The target was the copper chaperone PCu(A)C from Gynuella sunshinyii.

Target sequence: MVVGFAVAGGNLSLIDAWVREVPPVMQNSAIFFTVKNDSDEDRIIVSASTEVASLTQVHEHKMVDGLMKMREVKAGVKIPAHSSVMFKPGGYHVMLIKLSKPLPVGTEVELTLTFDDGSTLVQNVRVRPDSQLHTNDSN

Starting minibinder sequence: MKKFYGLSFTFKSEKEAEKAARRLEKLFRELKKKYGVDFLIEIADQPKPDGSRTFTVLVYWYQ

Here is the predicted structure of the unmutated complex.
């Protein structure tokens, strides 16, 4: 059996993954993380899913004329071989749309990422306060 | 202890969503300067099943 059989399955990981706390009445949230690809092959995140939202999508933040806008990245996000890509506030993120329940700090959400080769990465991700809300004083 | 708040406003027009977001940004920048209110304003561009689009202004803040 070839090296790719064992190595490809174990070489993608999430680092510092967290779910944005939102006020209980809000129906949308987001998941952020760094995805690390320790394999010899590029991978593309093509979709995401959770059980806590009716729709889960890969999105990109972009600043347009001073406004932060979010749109789905339908082509997916490439994670080059031997590299990592950060999904952070102001960049890529996993959007949770129409939450089925409130997500108080400390709640765990099971995230499934699906890649272009059909493989998946499943991880429980904890809800945390969004530190970006209180640090962005650009004067 | 600070409390966490949020509001959303949905528009059919991206221009109307942008106008609302800029007015909210001006308001919350004043609140941040005077009272230390931390905030975040985002516009989500989302398709509907019928192929049309909606634009939702999301505002979150701590007070």
């Amino acid at each position: 059996m070839v090296v790719g059989f064992a190595v490809a399955g174990g070489n993608l990981s999430l680092i510092d993954a967290w779910v944005r706390e939102v006020p209980p009445v809000m129906q949308n949230s987001a998941i952020f993380f760094t995805v690390k690809n320790d394999s010899d092959e590029d991978r593309i995140i093509v979709s995401a899913s959770t059980e806590v939202a009716s729709l889960t999508q890969v999105h990109e933040h972009k600043m347009v004329d001073g406004l932060m806008k979010m749109r789905e990245v339908k082509a997916g996000v490439k994670i080059p071989a031997h590299s990592s890509v950060m999904f952070k506030p102001g960049g890529y993120h996993v959007m949770l749309i129409k939450l089925s329940k409130p997500l108080p700090v400390g709640t765990e959400v099971e995230l499934t990422l699906t890649f272009d080769d059909g493989s998946t990465l499943v991880q429980n991700v904890r809800v945390r306060p969004d530190s970006q809300l209180h640090t962005n004083d650009s004067n | 202890m600070k409390k966490f708040y949020g509001l959303s406003f949905t528009f059919k027009s991206e221009k109307e969503a942008e106008k609302a977001a800029r007015r909210l940004e001006k308001l919350f920048r004043e609140l941040k300067k005077k009272y230390g209110v931390d905030f975040l304003i985002e516009i989500a561009d989302q398709p509907k099943p019928d192929g049309s689009r909606t634009f939702t202004v999301l505002v979150y803040w701590y007070q």

All structures and binding effects described here were predicted by computation, not measured.

Trial 1 made the binder replacements E18→R/D38→E. E18, in the helix, lay against target L67 and formed a salt bridge with target K69, while loop residue D38 touched target L133. The variant ranked lower than the starting design and could not be placed reliably on the target. An arginine facing K69 probably turned attraction into repulsion, though that effect was not isolated.

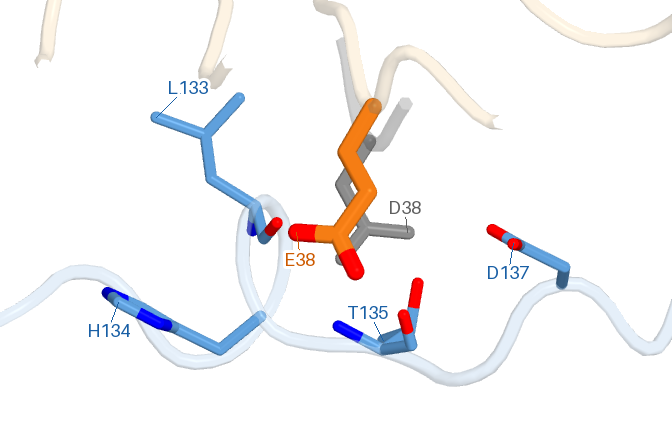
D38→E near target L133, H134, T135 and D137, with the old side chain in gray, the new one in orange and target residues in blue. Throughout, dashed lines are the polar contacts of just the one model drawn; the text follows the consensus of the predictions, so the two can differ.

Trial 2 tried E18→D/E42→D/Q46→A. Binder E18 paired with target K69. On the binder's second strand, E42 bridged to target R20, hydrogen-bonded to H61 and touched M68 and M70, while Q46 grazed target N28, M95 and I97. The ranking was essentially unchanged, and the starting design stayed. D18 kept its salt bridge, and D42 still reached target H61 and M70 but lost R20 and M68. Shorter acids seemed tolerable.

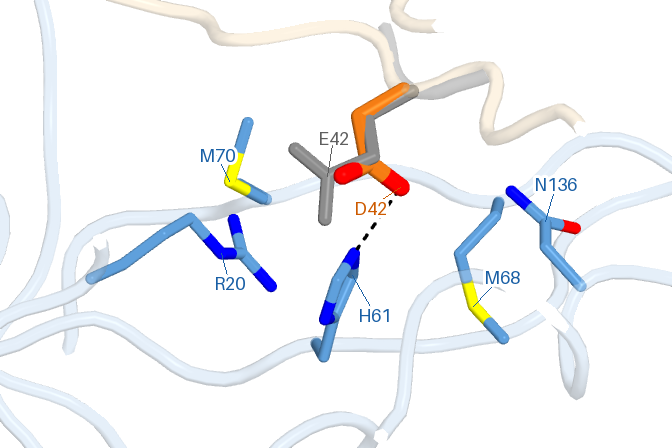
E42→D beside target R20, H61, M68 and M70.

Trial 3 combined F4→R/E18→K/R22→P. F4, on the binder's first strand, sat among target E21, V22, P23 and L133. E18 paired with target K69, and R22 touched target L67 and hydrogen-bonded to the D65 backbone. The set was expected to hurt binding, and no dependable pose emerged. Losing the aromatic ring, reversing a charge and putting proline in a helix were all plausible causes.

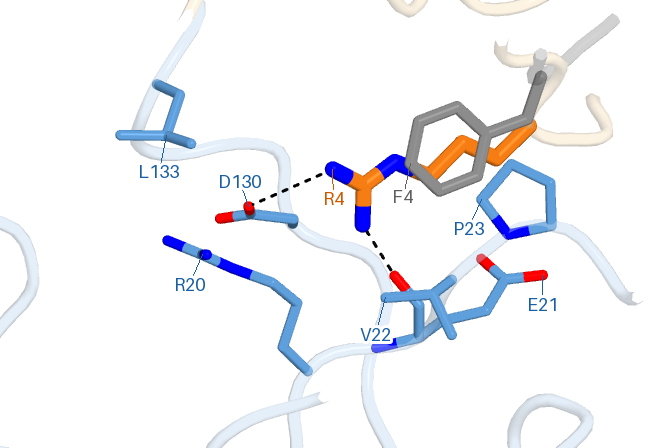
F4→R with target E21, V22, P23 and L133.

Trial 4 introduced E14→K/D45→E. Helix residue E14 formed salt bridges with target K69 and R71, and second-strand D45 paired with R71 and the target M70 backbone. These replacements were predicted to destabilize the complex, leaving its geometry uncertain. Lysine may have been repelled by the two basic residues in this setting, but its effect could not be separated from that of the longer acid.

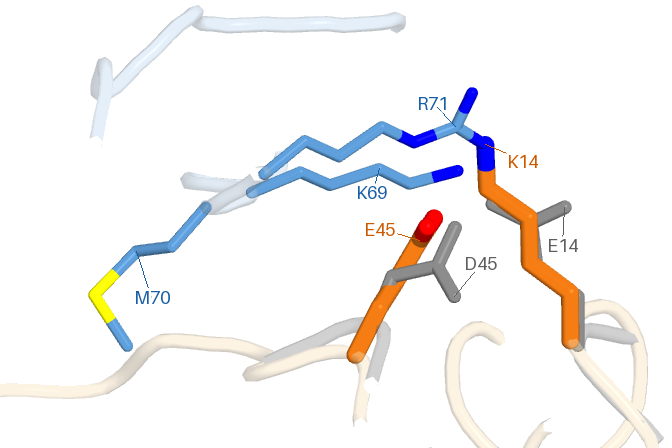
D45→E and E14→K laid onto the earlier design's pose, near target K69, M70 and R71.

Trial 5 tested L7→I/E42→K/I43→V. Binder L7 brushed target M26, E42 engaged target R20 and H61, and I43 rested on target L67 and K69 while pairing its backbone with M68 and M70. The design ranked lower, with no trustworthy contacts to inspect. A positive charge beside R20 seemed a likelier cause than either conservative hydrophobic replacement.

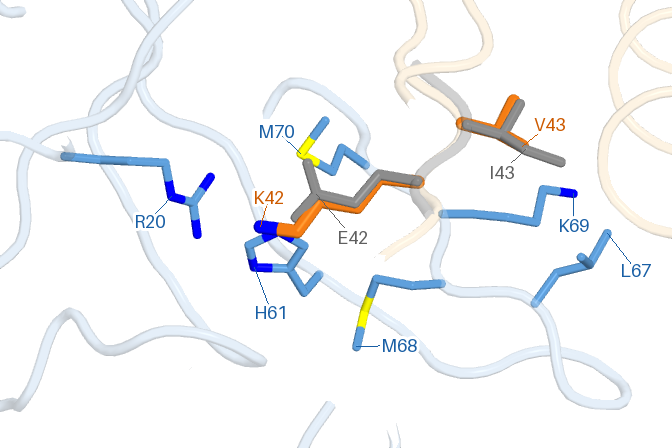
E42→K and I43→V with target R20, H61 and L67 through M70.

Trial 6 made R22→Q/K32→Q/D45→N. Binder R22 contacted target D65 and L67, K32 skimmed target N136, and D45 held target M70 and R71. Binding was expected to suffer, and the binder's position was unresolved. Asparagine could in principle keep the backbone bond to M70, but it lacked the charge for a salt bridge with R71, which may have contributed.

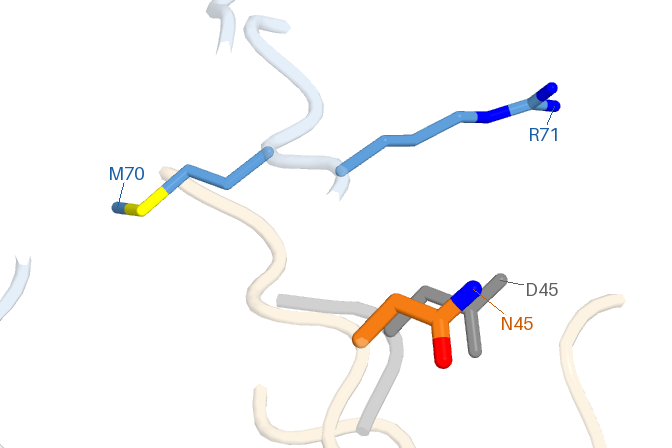
D45→N next to target M70 and R71.

In trial 7, the replacements were Y5→W/E14→Q/F39→I. Binder Y5 and F39 only grazed target P23 and L133, respectively, whereas E14 bridged to target K69 and R71. The variant ranked below the starting design and gave no reliable pose. Neutralizing E14 was one possible reason, and disturbing the binder's own strands was another.

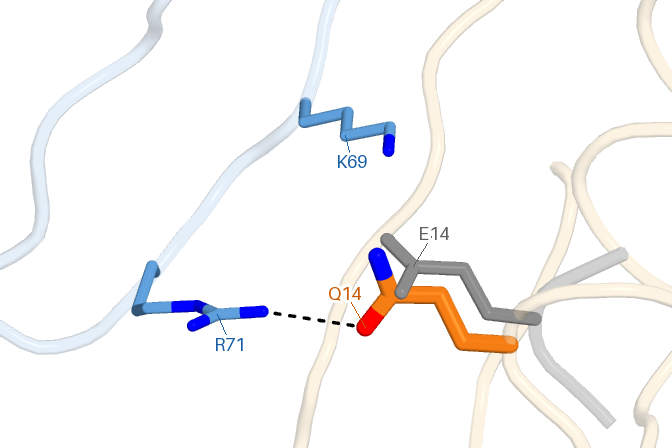
E14→Q facing target K69 and R71.

Trial 8 applied R22→Y/A44→L/D45→E. Binder R22 met target L67 and the D65 backbone, second-strand A44 scarcely reached target M70, and D45 paired with target R71 and the M70 backbone. The combination was predicted to stabilize the complex greatly and became the best design so far. L44 now packed against target M70 and M95, Y22 preserved the arginine's contacts, and E45 kept the backbone bond, though neither it nor E14 bridged to R71 in this model. Binder A21 also gained target L67, and D38 traded target L133 for a hydrogen bond to H134. Filling the space beside two flexible, nonpolar methionines was an appealing explanation, but no replacement was tested alone.

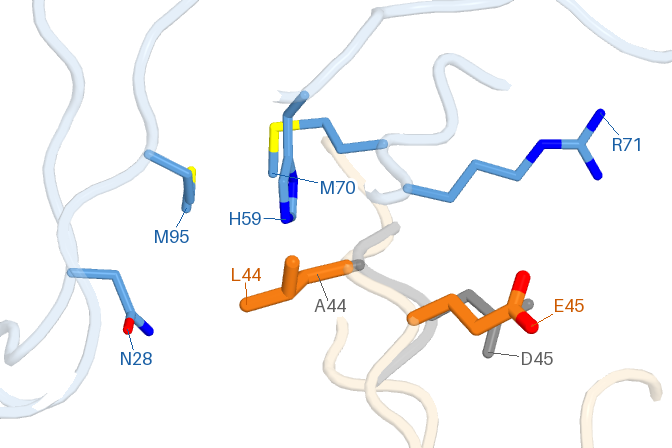
D45→E and A44→L among target N28, H59, M70, R71 and M95.

Trial 9 made Y22→E/E45→K on that new background. Y22 lay on target L67 and bonded to the D65 backbone, and E45 paired with the target M70 backbone. The variant ranked far lower and had no credible placement. Glutamate probably covered L67 less well and sat poorly near acidic D65, while lysine would have brought a like charge toward target R71.

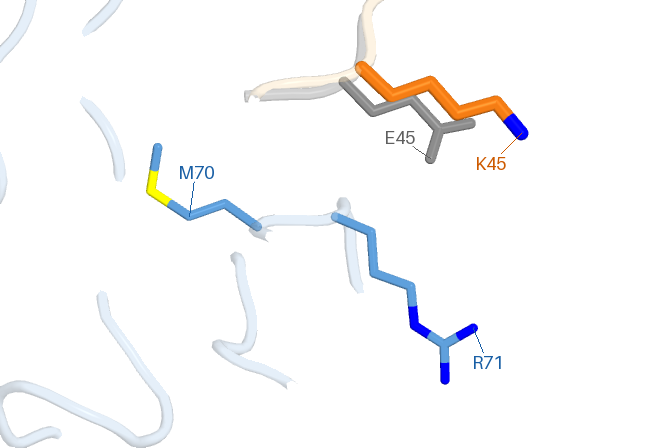
E45→K alongside target M70 and R71.

Trial 10 examined F4→T/R29→Y/Q46→D. Binder F4 covered target E21, V22, P23 and L133, helix residue R29 touched target N139, and Q46 leaned on target I97. The replacements were expected to hurt. T4 retained only P23, Y29 found no lasting contact, and D46 merely skirted target I97 and K98. Binder E45 also lost its backbone bond to target M70. These losses apparently outweighed new contacts from binder E14 to target R71 and from binder L44 to I97.

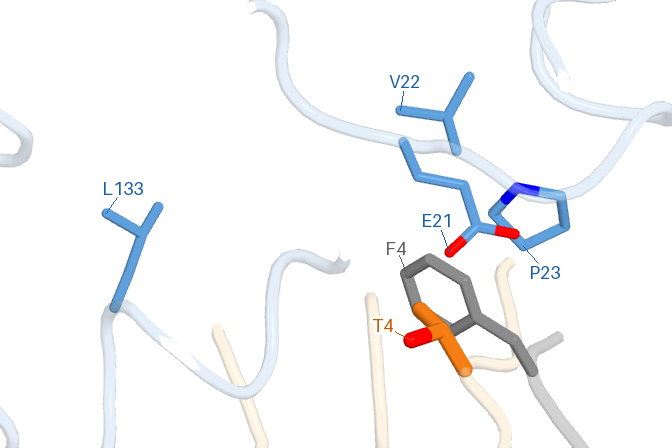
F4→T beside target E21, V22, P23 and L133.

Trial 11 altered the helix with E25→Q/Y35→E. E25 lightly touched target G66, and Y35 had no persistent target contact. The pair was expected to help and was carried forward as the best design so far. Q25 hydrogen-bonded to the G66 backbone, and binder F39 gained packing and a backbone hydrogen bond with target N139. An amide can donate a hydrogen bond to a backbone carbonyl, which a carboxylate cannot, and this may have explained the gain. E35 made no steady contact, though an indirect contribution remained possible.

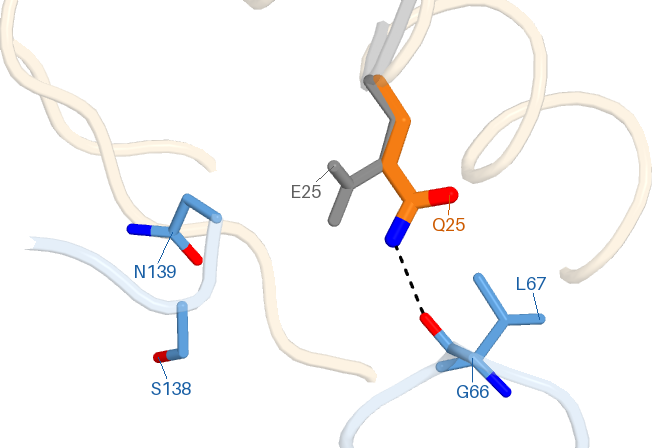
E25→Q near target G66, L67, S138 and N139.

Trial 12 tried E14→Q/Q46→M/Y62→W. Binder E14 bridged to target K69, and Q46 brushed target L55, Q57, H59 and I97. Y62, on the third strand, lay against target L133 and H134 and hydrogen-bonded to the latter. The result ranked lower than the best design so far. M46 settled against I97, but Q14 lost the salt bridge, W62 kept only L133, and binder F4 lost its contact with L133. The missing charge and tyrosine hydroxyl were both plausible costs.

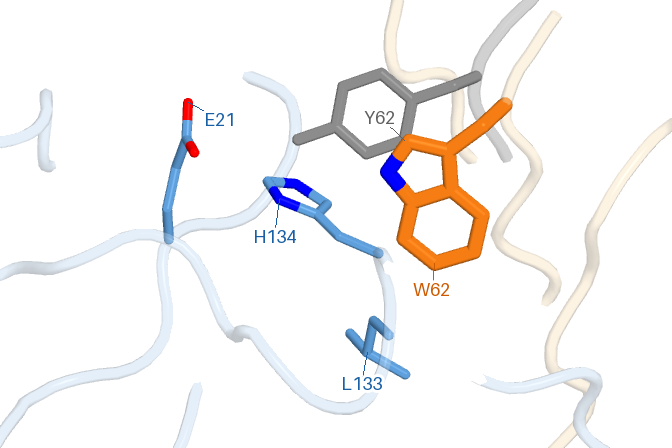
Y62→W with target E21, L133 and H134.

Trial 13 placed aromatics on the second strand with E42→Y/L44→F. E42 engaged target R20, H61, M68 and M70, and L44 rested on target M70 and M95. The pair was predicted to destabilize the complex. Y42 exchanged the R20 salt bridge for a hydrogen bond, and F44 additionally reached target N28 and I97. However, backbone bonds from binder E45 to target M70 and from binder F39 to target N139 disappeared, suggesting that the extra bulk disturbed the fit along the strand.

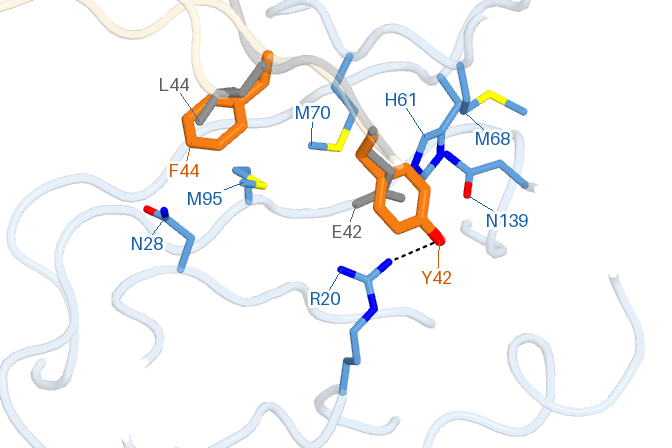
E42→Y and L44→F among target R20, N28, H61, M68, M70 and M95.

Trial 14 combined F4→V/Y5→V/Q46→Y. Binder F4 covered target E21 through P23 and L133, Y5 grazed target P23, and Q46 lay loosely near target L55, Q57, H59 and I97. This design ranked lower. V4 held only P23 and V5 remained marginal, although Y46 packed against L55 and I97, and binder E14 and L44 gained contacts. As with threonine, a small side chain at position 4 seemed to give up more than was recovered elsewhere.

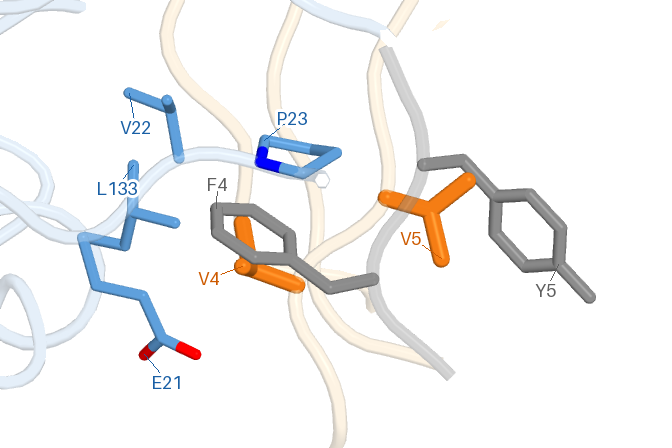
F4→V and Y5→V near target E21, V22, P23 and L133.

Trial 15 introduced E14→K/E18→D/D38→Y. Both binder glutamates paired with target K69, and D38 just reached target L133 and H134. Predicted binding stayed about the same, so the replacements were not kept. K14 sat close to the like-charged K69, but D18 preserved its salt bridge, and Y38 spread over target L133, H134 and T135. The added packing may have offset the repulsion, or position 14 may have mattered less on this background.

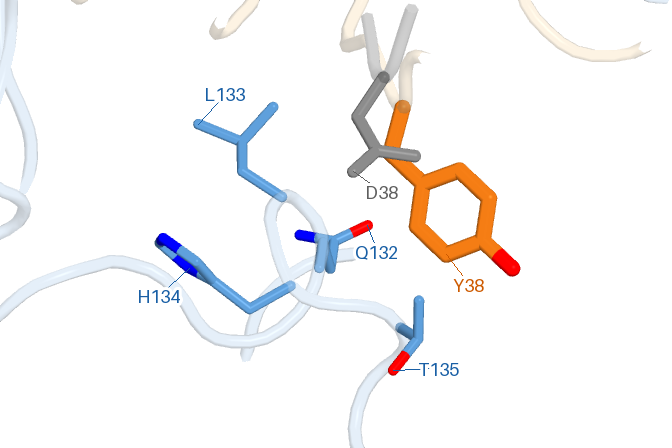
D38→Y beside target Q132, L133, H134 and T135.

Trial 16 tested Y5→H/K32→R. Binder Y5 skimmed target P23, and helix residue K32 formed a salt bridge with target D137. The pair was expected neither to help nor to hurt, and the best design so far stood. H5 remained peripheral, while R32 gave up D137 to pack against target N139 and hydrogen-bond to its backbone, apparently an even trade.

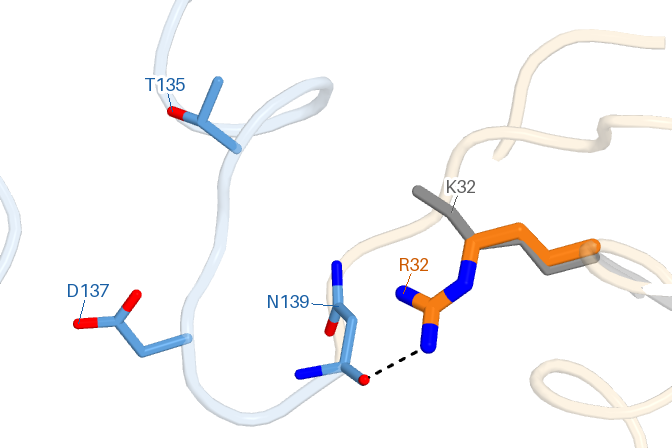
K32→R with target T135, D137 and N139.

Trial 17 made K32→R/L58→M. Binder K32 paired with target D137, and third-strand L58 lay against target M26. The variant ranked about level and was not adopted. R32 again turned to target N139, also bonding to N136, while M58 kept M26 and reached target N28. Either nonpolar side chain seemed adequate at position 58.

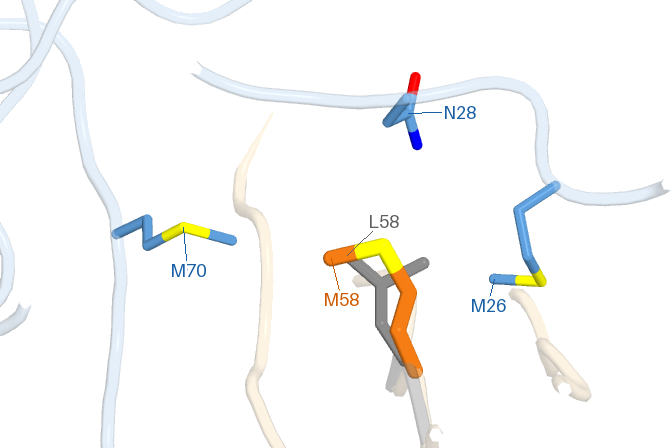
L58→M near target M26, N28 and M70.

The overall best design came from trial 11. It carried R22→Y/E25→Q/Y35→E/A44→L/D45→E, ranked far higher than the start and had a confidently predicted interface.

Final sequence: MKKFYGLSFTFKSEKEAEKAAYRLQKLFRELKKKEGVDFLIEILEQPKPDGSRTFTVLVYWYQ

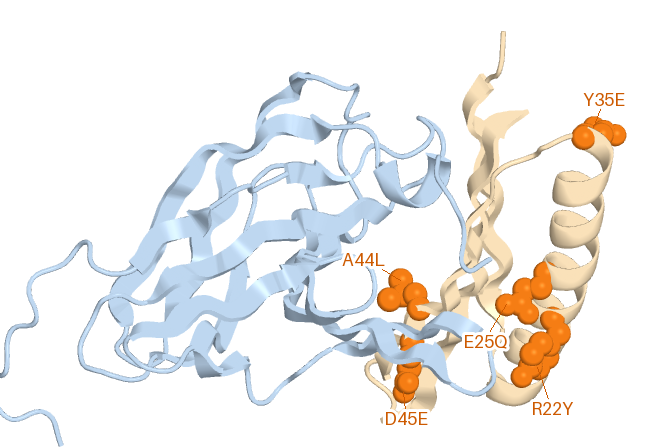
The final complex, with the target in pale blue, the binder in pale orange and side chains that differ from the start as orange spheres.

The predictions favored a binder whose second strand paired, through the backbones of I43 and E45, with target M68 and M70. Along that strand they favored an acid at 42 near target R20 and H61, leucine at 44 against target M70 and M95, and an acid at 45, which bridged to target R71 in the final model. On the helix, the preferred design had an acid at 18 for target K69, supported by a more negotiable E14, along with tyrosine at 22 over target L67 and an amide at 25 for the target G66 backbone. Binder F4, L58 and Y60 covered the largely nonpolar patch at target V22, P23 and M26, and binder Y62 offered both a ring and a hydrogen bond to target H134.

The predictions disfavored variants with positive charge at binder positions 18, 42 or 45, a small or charged residue at 4, or aromatics at both 42 and 44. Because the replacements always came in groups, these preferences remained inferences. Extra contacts did not reliably improve a design, and added packing was favored when it left the strand pairing and the aromatic cover intact.